# Shaping a nanobody against a DUF4160 domain

A tyrosine, set on a helix among alanines and charged side chains, was the landmark of this site on a bacterial DUF4160 domain-containing protein. The binder was a nanobody (VHH) of 118 residues. All structures and binding effects described here were computed, and none were measured.

Target sequence: MRIINIHSPDIKQYQEFYTMPIIARFYGIIIKMFFIQSEHQPPHFHAIYGEYNAIFAIESLEMIEGDLPKRAYAFIAEWAQEHQQELLDMWNTQEFKQLPGLE

Starting nanobody: EVQLVESGGGLVQPGGSLRLSCTASGMIDDYNIMGWYRQAPGNQRELAATISSRGRTVYADSVKGRFTISRDKNTVYLQMNSLKPEDTAVYYCHLFLVPSSSSSANYWGQGTQVTVSS

Numbering runs sequentially along each chain, with no antibody scheme. In the starting model, CDR3 lay beside the target's Tyr73, CDR1 met the same helix, and CDR2 faced Glu78, Gln81 and Glu82 further along it. Every swap was made in the nanobody, and each variant was compared with the parent sequence, meaning the best design up to that point.

## 1. Ser104Val

Ser104 in CDR3 only grazed the target's Glu62 and Tyr73. The Ser104Val variant was predicted to bind more tightly and became the parent sequence.

Valine itself merely brushed Glu62. Elsewhere, Tyr31, Ile33 and Phe96 gained contact with the target's Lys70, Ala77 and Leu61, respectively, while Ser101 lost its backbone hydrogen bond to the target's Leu68. Any benefit was probably indirect.

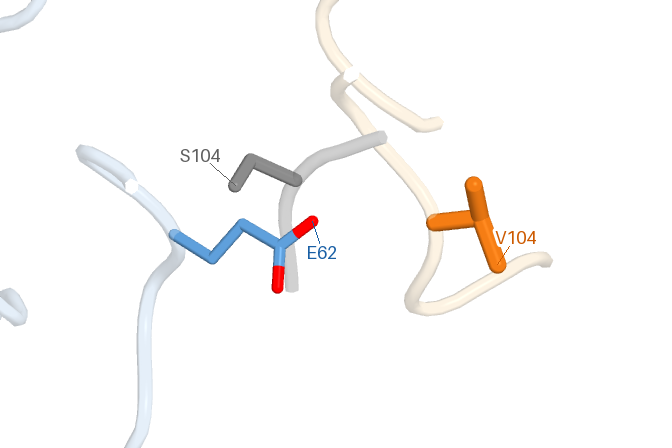
Ser104Val near Glu62, with the old side chain in gray, the new one in orange and the target in blue. In every panel, a dashed line is a polar contact in that particular model; the text counts only contacts that most of the models share.

## 2. Ser102Asn, Ala105Glu and Asn106His

In CDR3, Ser102 had no steady partner, Ala105 touched the target's Glu62 and made a backbone hydrogen bond to it, and Asn106 hydrogen-bonded to Glu62 and the target's Ser60 backbone. The predicted verdict on this trio was strongly unfavorable.

No reliable binding arrangement emerged. A glutamate beside Glu62 could have been repelled, but the three swaps could not be judged separately.

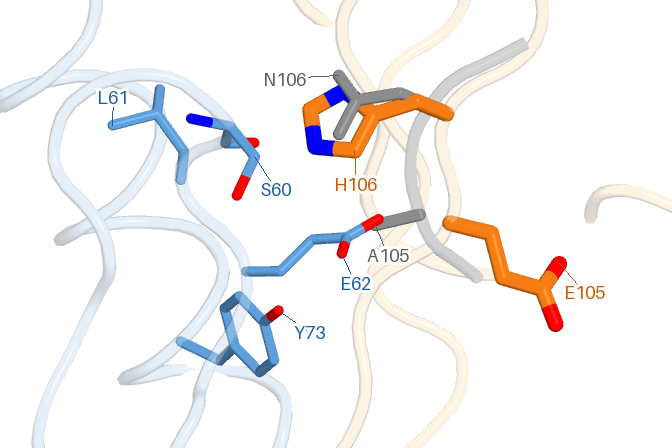
Asn106His and Ala105Glu near target Ser60, Leu61, Glu62 and Tyr73.

## 3. Asn106Arg

This swap alone replaced the amide that bonded to the target's Ser60 and Glu62. It sharply reduced predicted affinity.

The nanobody could not be placed with confidence. Although arginine complements glutamate in charge, it was probably too long to reproduce asparagine's close-range bonds.

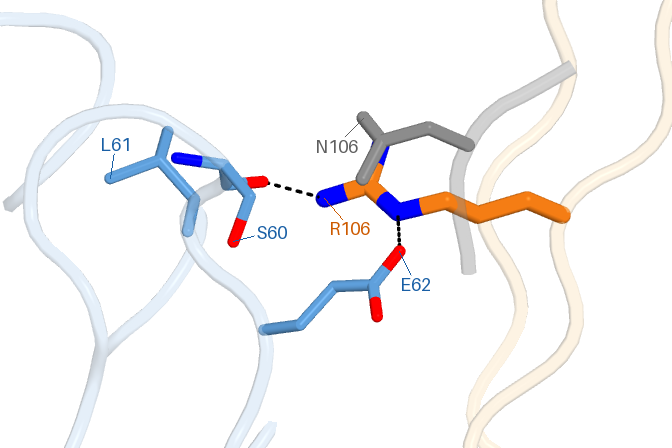
Asn106Arg beside target Ser60, Leu61 and Glu62.

## 4. Thr50Val and Ala105Val

Thr50 in CDR2 touched and hydrogen-bonded to the target's Gln81, while Ala105 lay against the target's Glu62. With valine at both positions, binding was expected to be badly compromised.

The modelled complex was unreliable. Losing threonine's hydroxyl or crowding position 105 might each have contributed.

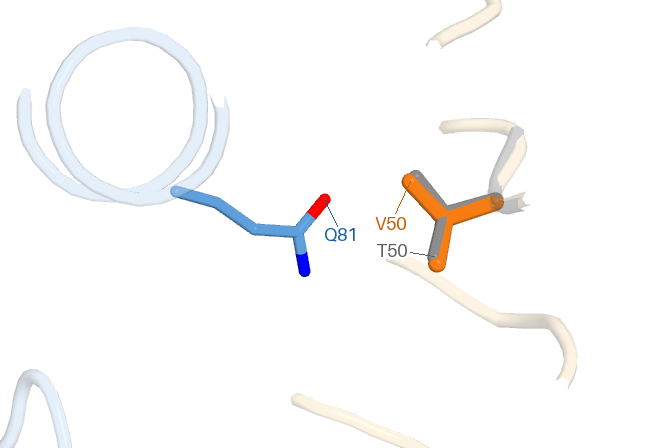
Thr50Val beside target Gln81.

## 5. Arg54Trp

Arg54 in CDR2 rested against the target's Phe75 and formed a salt bridge with its Glu78. The variant was predicted to bind far less tightly than the parent sequence.

Tryptophan touched Ala74 and Glu78 and hydrogen-bonded to the latter, and the binder's Arg56 took up a salt bridge to Glu78. However, Ser52 lost its bond to Glu78 and Thr50 left Gln81. The rigid, neutral ring apparently disturbed a polar network that arginine suited.

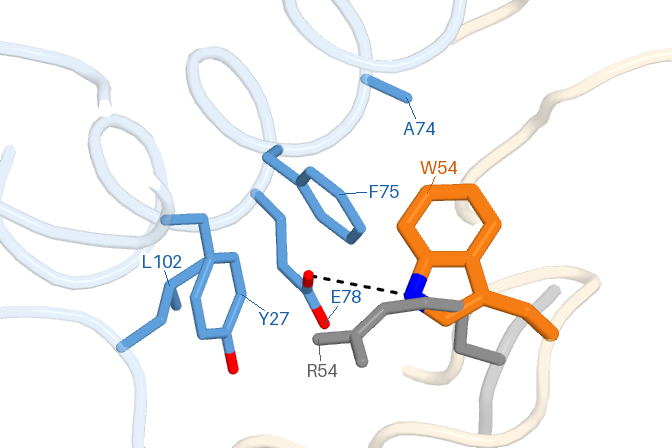
Arg54Trp among target Tyr27, Ala74, Phe75, Glu78 and Leu102.

## 6. Thr50Asp, Arg56Ser and Ala105Lys

Thr50 bonded to the target's Gln81, and Ala105 to its Glu62. Arg56 in CDR2 paired with the target's Glu82 and touched its Leu102. The computed verdict on these swaps was heavily unfavorable.

No dependable complex was found. Removing a positive charge and adding a negative one near an acidic helix was a plausible cause, though Lys105 may also have mattered.

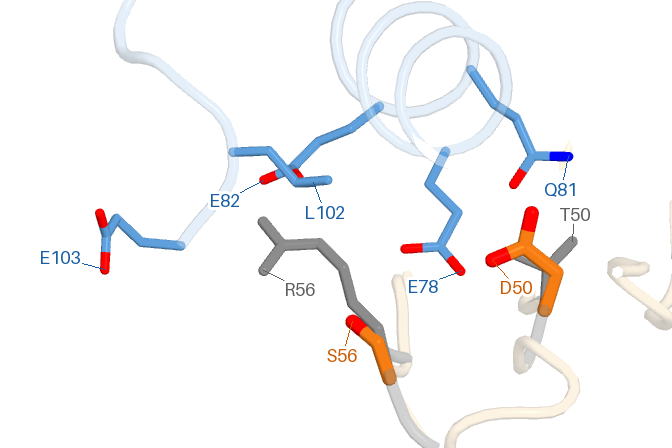
Arg56Ser and Thr50Asp facing target Glu78, Gln81, Glu82, Leu102 and Glu103.

## 7. Ile33Thr, Ser52Asn and Arg56Tyr

Ile33 in CDR1 covered the target's Ala77, Glu78 and Gln81. In CDR2, Ser52 hydrogen-bonded to Glu78 and Arg56 paired with Glu82. Together, the substitutions greatly lowered predicted affinity.

The nanobody's position became uncertain. Three helix contacts had been altered at once, so no single swap could be blamed.

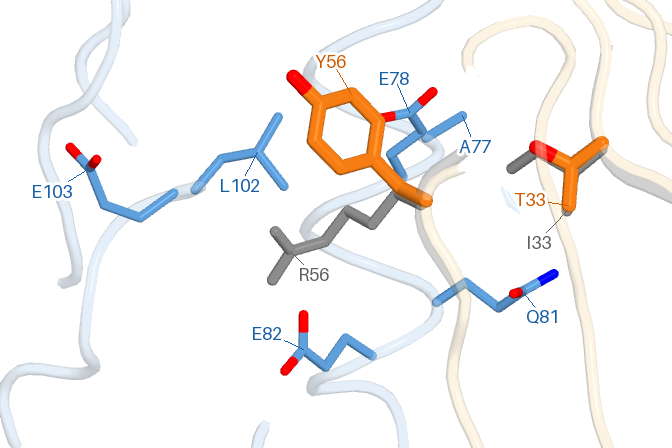
Arg56Tyr and Ile33Thr near target Ala77, Glu78, Gln81, Glu82 and Leu102.

## 8. Val98Ile and Asn106Arg

Val98 in CDR3 nestled against the target's Lys70, Tyr73 and Ala74, and Asn106 held its Ser60 and Glu62. With both swapped, modelled binding was severely impaired.

Again there was no trustworthy arrangement. Asn106Arg had done this by itself, so the variant said little about isoleucine.

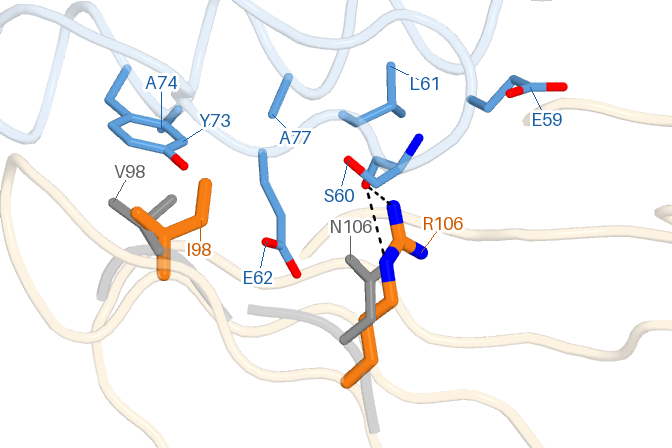
Val98Ile and Asn106Arg near target Ser60, Glu62, Tyr73 and Ala74.

## 9. Tyr31Arg

Tyr31 in CDR1 lay across the target's Lys70, Arg71 and Ala74. The arginine variant was predicted to bind much more weakly.

Its placement could not be resolved. The swap probably traded a useful flat ring for a positive charge beside two basic target residues.

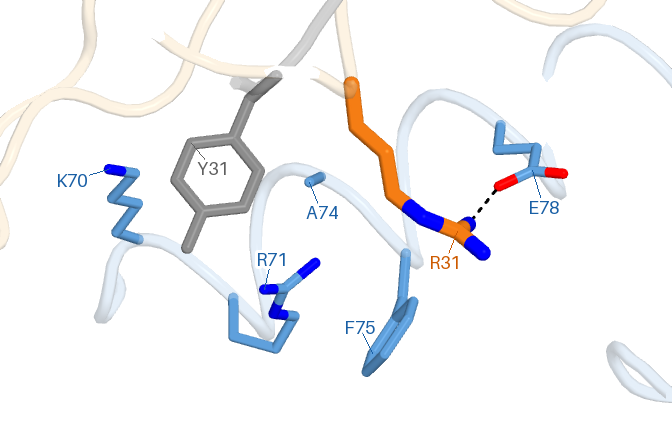
Tyr31Arg near target Lys70, Arg71, Ala74, Phe75 and Glu78.

## 10. Val58Tyr

Val58 in CDR2 touched the target's Glu82. For tyrosine, the predicted verdict was favorable, and the variant became the parent sequence.

Tyr58 kept that contact, perhaps covering more of the glutamate with its ring. Ile33 and Thr50 both let go of the target's Gln81, so Thr50's hydrogen bond was evidently dispensable here.

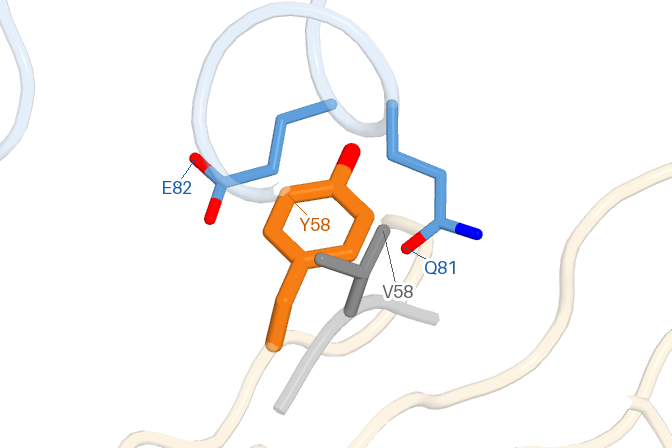
Val58Tyr beside target Gln81 and Glu82.

## 11. Val98Ile

Val98, against the target's Lys70, Tyr73 and Ala74, was now swapped alone. The substitution cut predicted affinity steeply.

Isoleucine kept the same partners, but its neighbors shifted. Tyr31 left the target's Lys70 and Arg71 and bonded to its Glu78. Arg56 also paired with Glu78, Ser52 lost its bond there, and Val104 met the target's Tyr73. In this loop context, the extra methyl group seemed to displace CDR1.

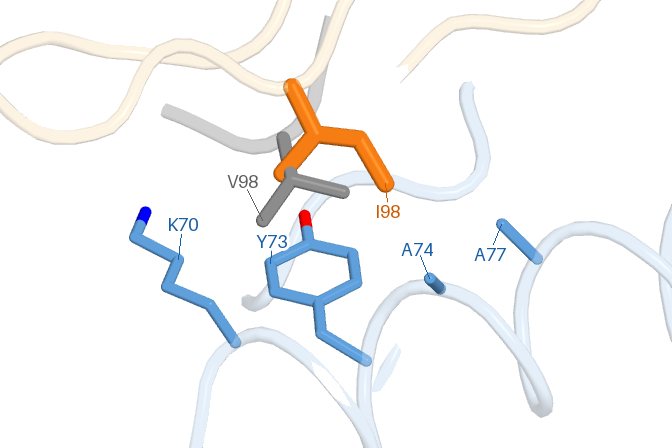
Val98Ile against target Lys70, Tyr73, Ala74 and Ala77.

## 12. Asp29Asn and Thr57Leu

Asp29 in CDR1 formed a salt bridge with the target's Lys70, while Thr57 in CDR2 had no lasting contact. With both swapped, binding was expected to improve, and the pair entered the parent sequence.

Neither new residue held the target steadily, though Arg56 gained contact with the target's Glu78. The salt bridge was apparently expendable, but the contacts did not explain the gain or show which swap supplied it.

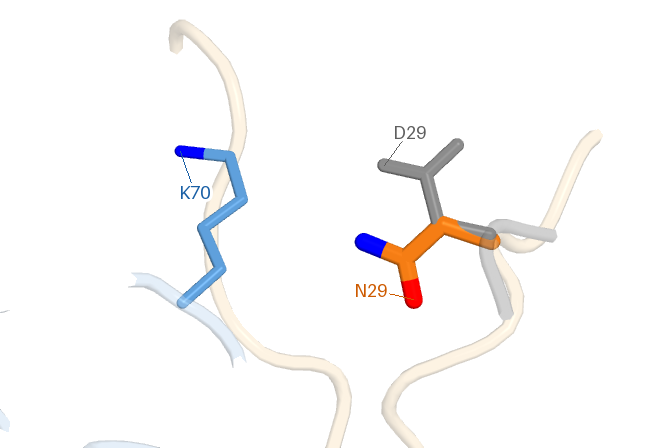
Asp29Asn near target Lys70.

## 13. Ser52Lys, Tyr58Phe and Pro99Tyr

Ser52 bonded to the target's Glu78, and Tyr58 touched its Glu82. Pro99 in CDR3 leaned on the target's Tyr73 and made a backbone hydrogen bond to its Lys70. This variant was computed to bind far less tightly.

No convincing complex formed in the model. Lysine may have been too long for serine's place, although the other swaps remained suspects.

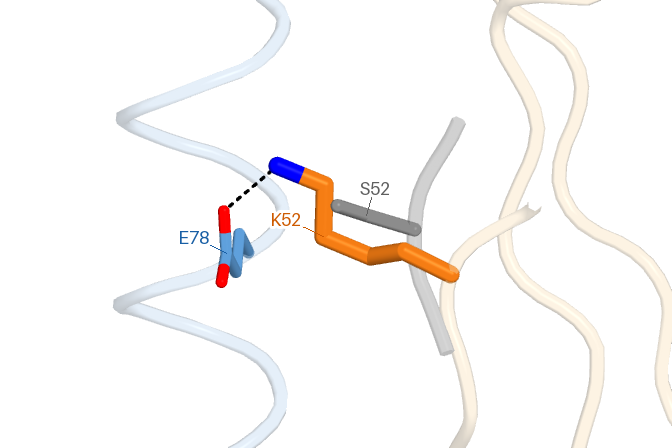
Ser52Lys beside target Glu78.

## 14. Asn29Asp and Val98Ile

Asn29 had no steady partner, and Val98 still met the target's Lys70, Tyr73 and Ala74. The predicted verdict on this pair was unfavorable.

Aspartate did not recover its salt bridge, and Ile98 touched only Tyr73 and Ala74. Tyr31 again moved from the target's Lys70 and Arg71 to its Glu78, echoing the shift seen with Val98Ile alone.

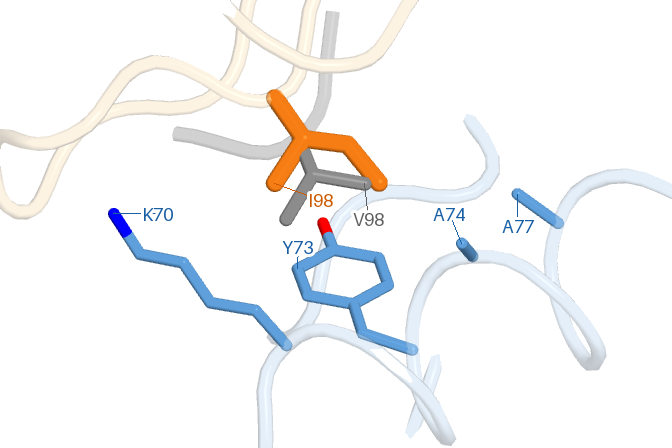
Val98Ile near target Lys70, Tyr73, Ala74 and Ala77.

## 15. Val104Ser

Val104 only skimmed the target's Glu62. Restoring serine was about neutral for predicted affinity, and the parent sequence kept valine.

Serine skimmed Glu62 in the same way. Valine's earlier advantage apparently depended on the surrounding sequence.

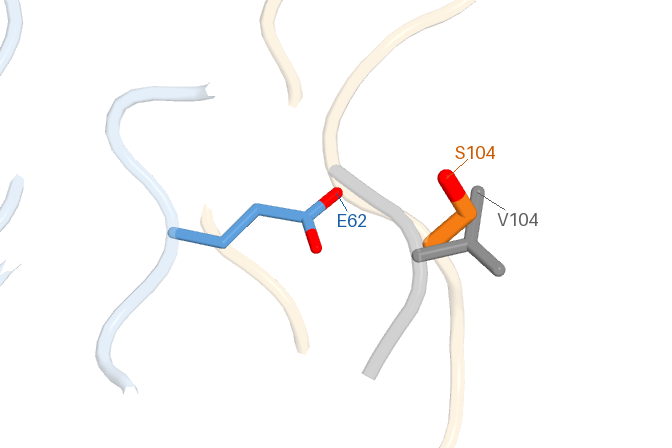
Val104Ser near target Glu62.

## 16. Val98Ile, Pro99Ile and Val104Ser

Val98 touched the target's Lys70, Tyr73 and Ala74, Pro99 bonded to Lys70 through its backbone and touched Tyr73, and Val104 lay near the target's Glu62. With all three swapped, modelled binding improved, giving a new parent sequence.

Ile98 and Tyr31 kept their partners. Ile99 retained the backbone bond but left Tyr73, which gained a hydrogen bond from Ser104. Ser101 regained its backbone bond to the target's Leu68 and Ser102 met its Asp67, while Ala105 released Glu62. Removing proline's constraint may have let the loop accommodate Ile98, but Pro99Ile was never tested alone.

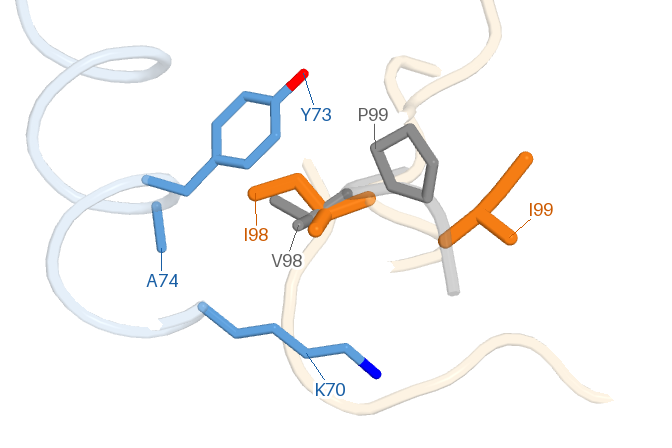
Val98Ile and Pro99Ile against target Lys70, Tyr73 and Ala74.

## 17. Ser100Gly, Ser103His and Ser104Ala

In CDR3, Ser100 brushed the target's Lys70 and Tyr73, Ser103 brushed Tyr73, and Ser104 hydrogen-bonded to it. The variant was predicted to bind less tightly than the parent sequence.

Gly100 and His103 stayed peripheral, Ala104 touched Tyr73 without bonding, and Tyr31 lost contact with Lys70. The missing hydroxyl or a looser loop could have been responsible.

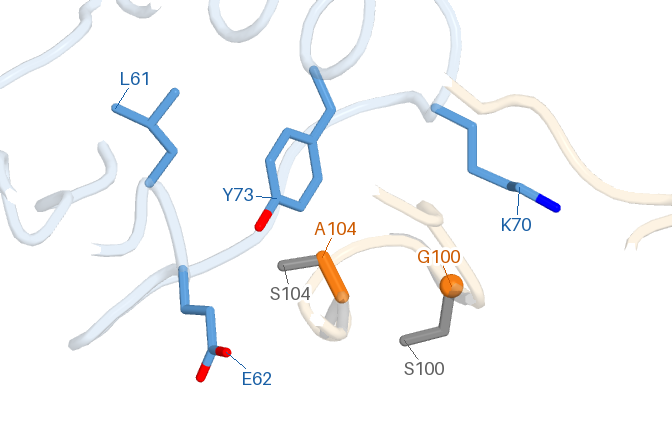
Ser104Ala and Ser100Gly near target Leu61, Glu62, Lys70 and Tyr73.

## 18. Ser52Asp

Ser52 touched and hydrogen-bonded to the target's Glu78. For aspartate, the computed verdict was strongly unfavorable.

The nanobody had no reliable placement, probably because a hydrogen-bond donor had become a negative charge facing another.

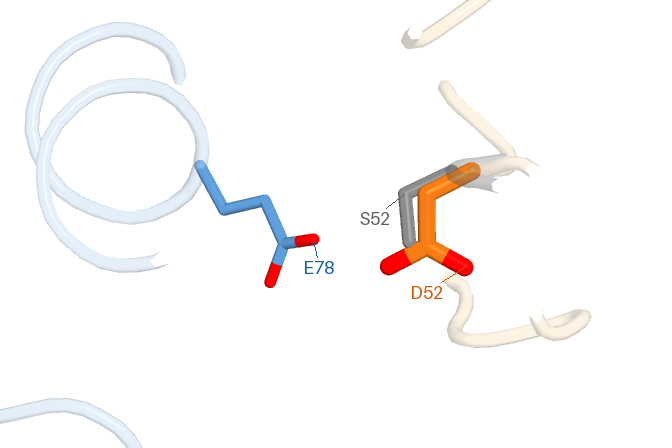
Ser52Asp beside target Glu78.

## The resulting design

Variant 16 was the best overall. It had a confidently modelled interface and was predicted to bind far better than the start, from which it differed by Asp29Asn, Thr57Leu, Val58Tyr, Val98Ile and Pro99Ile.

Final nanobody: EVQLVESGGGLVQPGGSLRLSCTASGMINDYNIMGWYRQAPGNQRELAATISSRGRLYYADSVKGRFTISRDKNTVYLQMNSLKPEDTAVYYCHLFLIISSSSSANYWGQGTQVTVSS

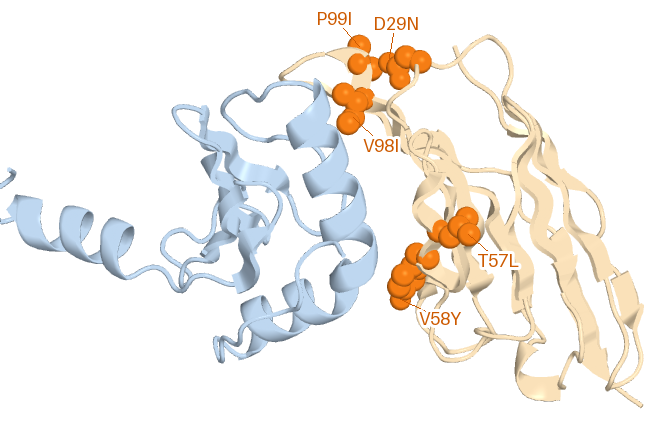
The whole final complex, with the target in pale blue, the nanobody in pale orange and side chains that differ from the start as orange spheres.

## What this target wants from a binder

Along the acidic stretch of the helix, the predictions favored hydrogen-bond donors and positive charge: the binder's Ser52 and Arg54 at the target's Glu78, and Arg56 and Tyr58 at its Glu82. In the final model, the binder's Tyr37, Leu47 and His94 held the target's Gln81.

Around the target's Lys70, Tyr73, Ala74 and Ala77, they favored aromatic and aliphatic cover from Tyr31, Ile33, Phe96 and position 98. Isoleucine at 98 was favored only in company with Ile99 and Ser104. Compact polar residues completed CDR3's grip, with Ser104 bonding to the target's Tyr73 and Asn106 to its Ser60 and Glu62, supported by backbone bonds from positions 99 and 101.

The clearest things to avoid, by these predictions, were aspartate at binder position 52, tryptophan at 54, and arginine at 31 or 106. An opposite charge nearby was not enough to justify a swap unless the side chain also fitted.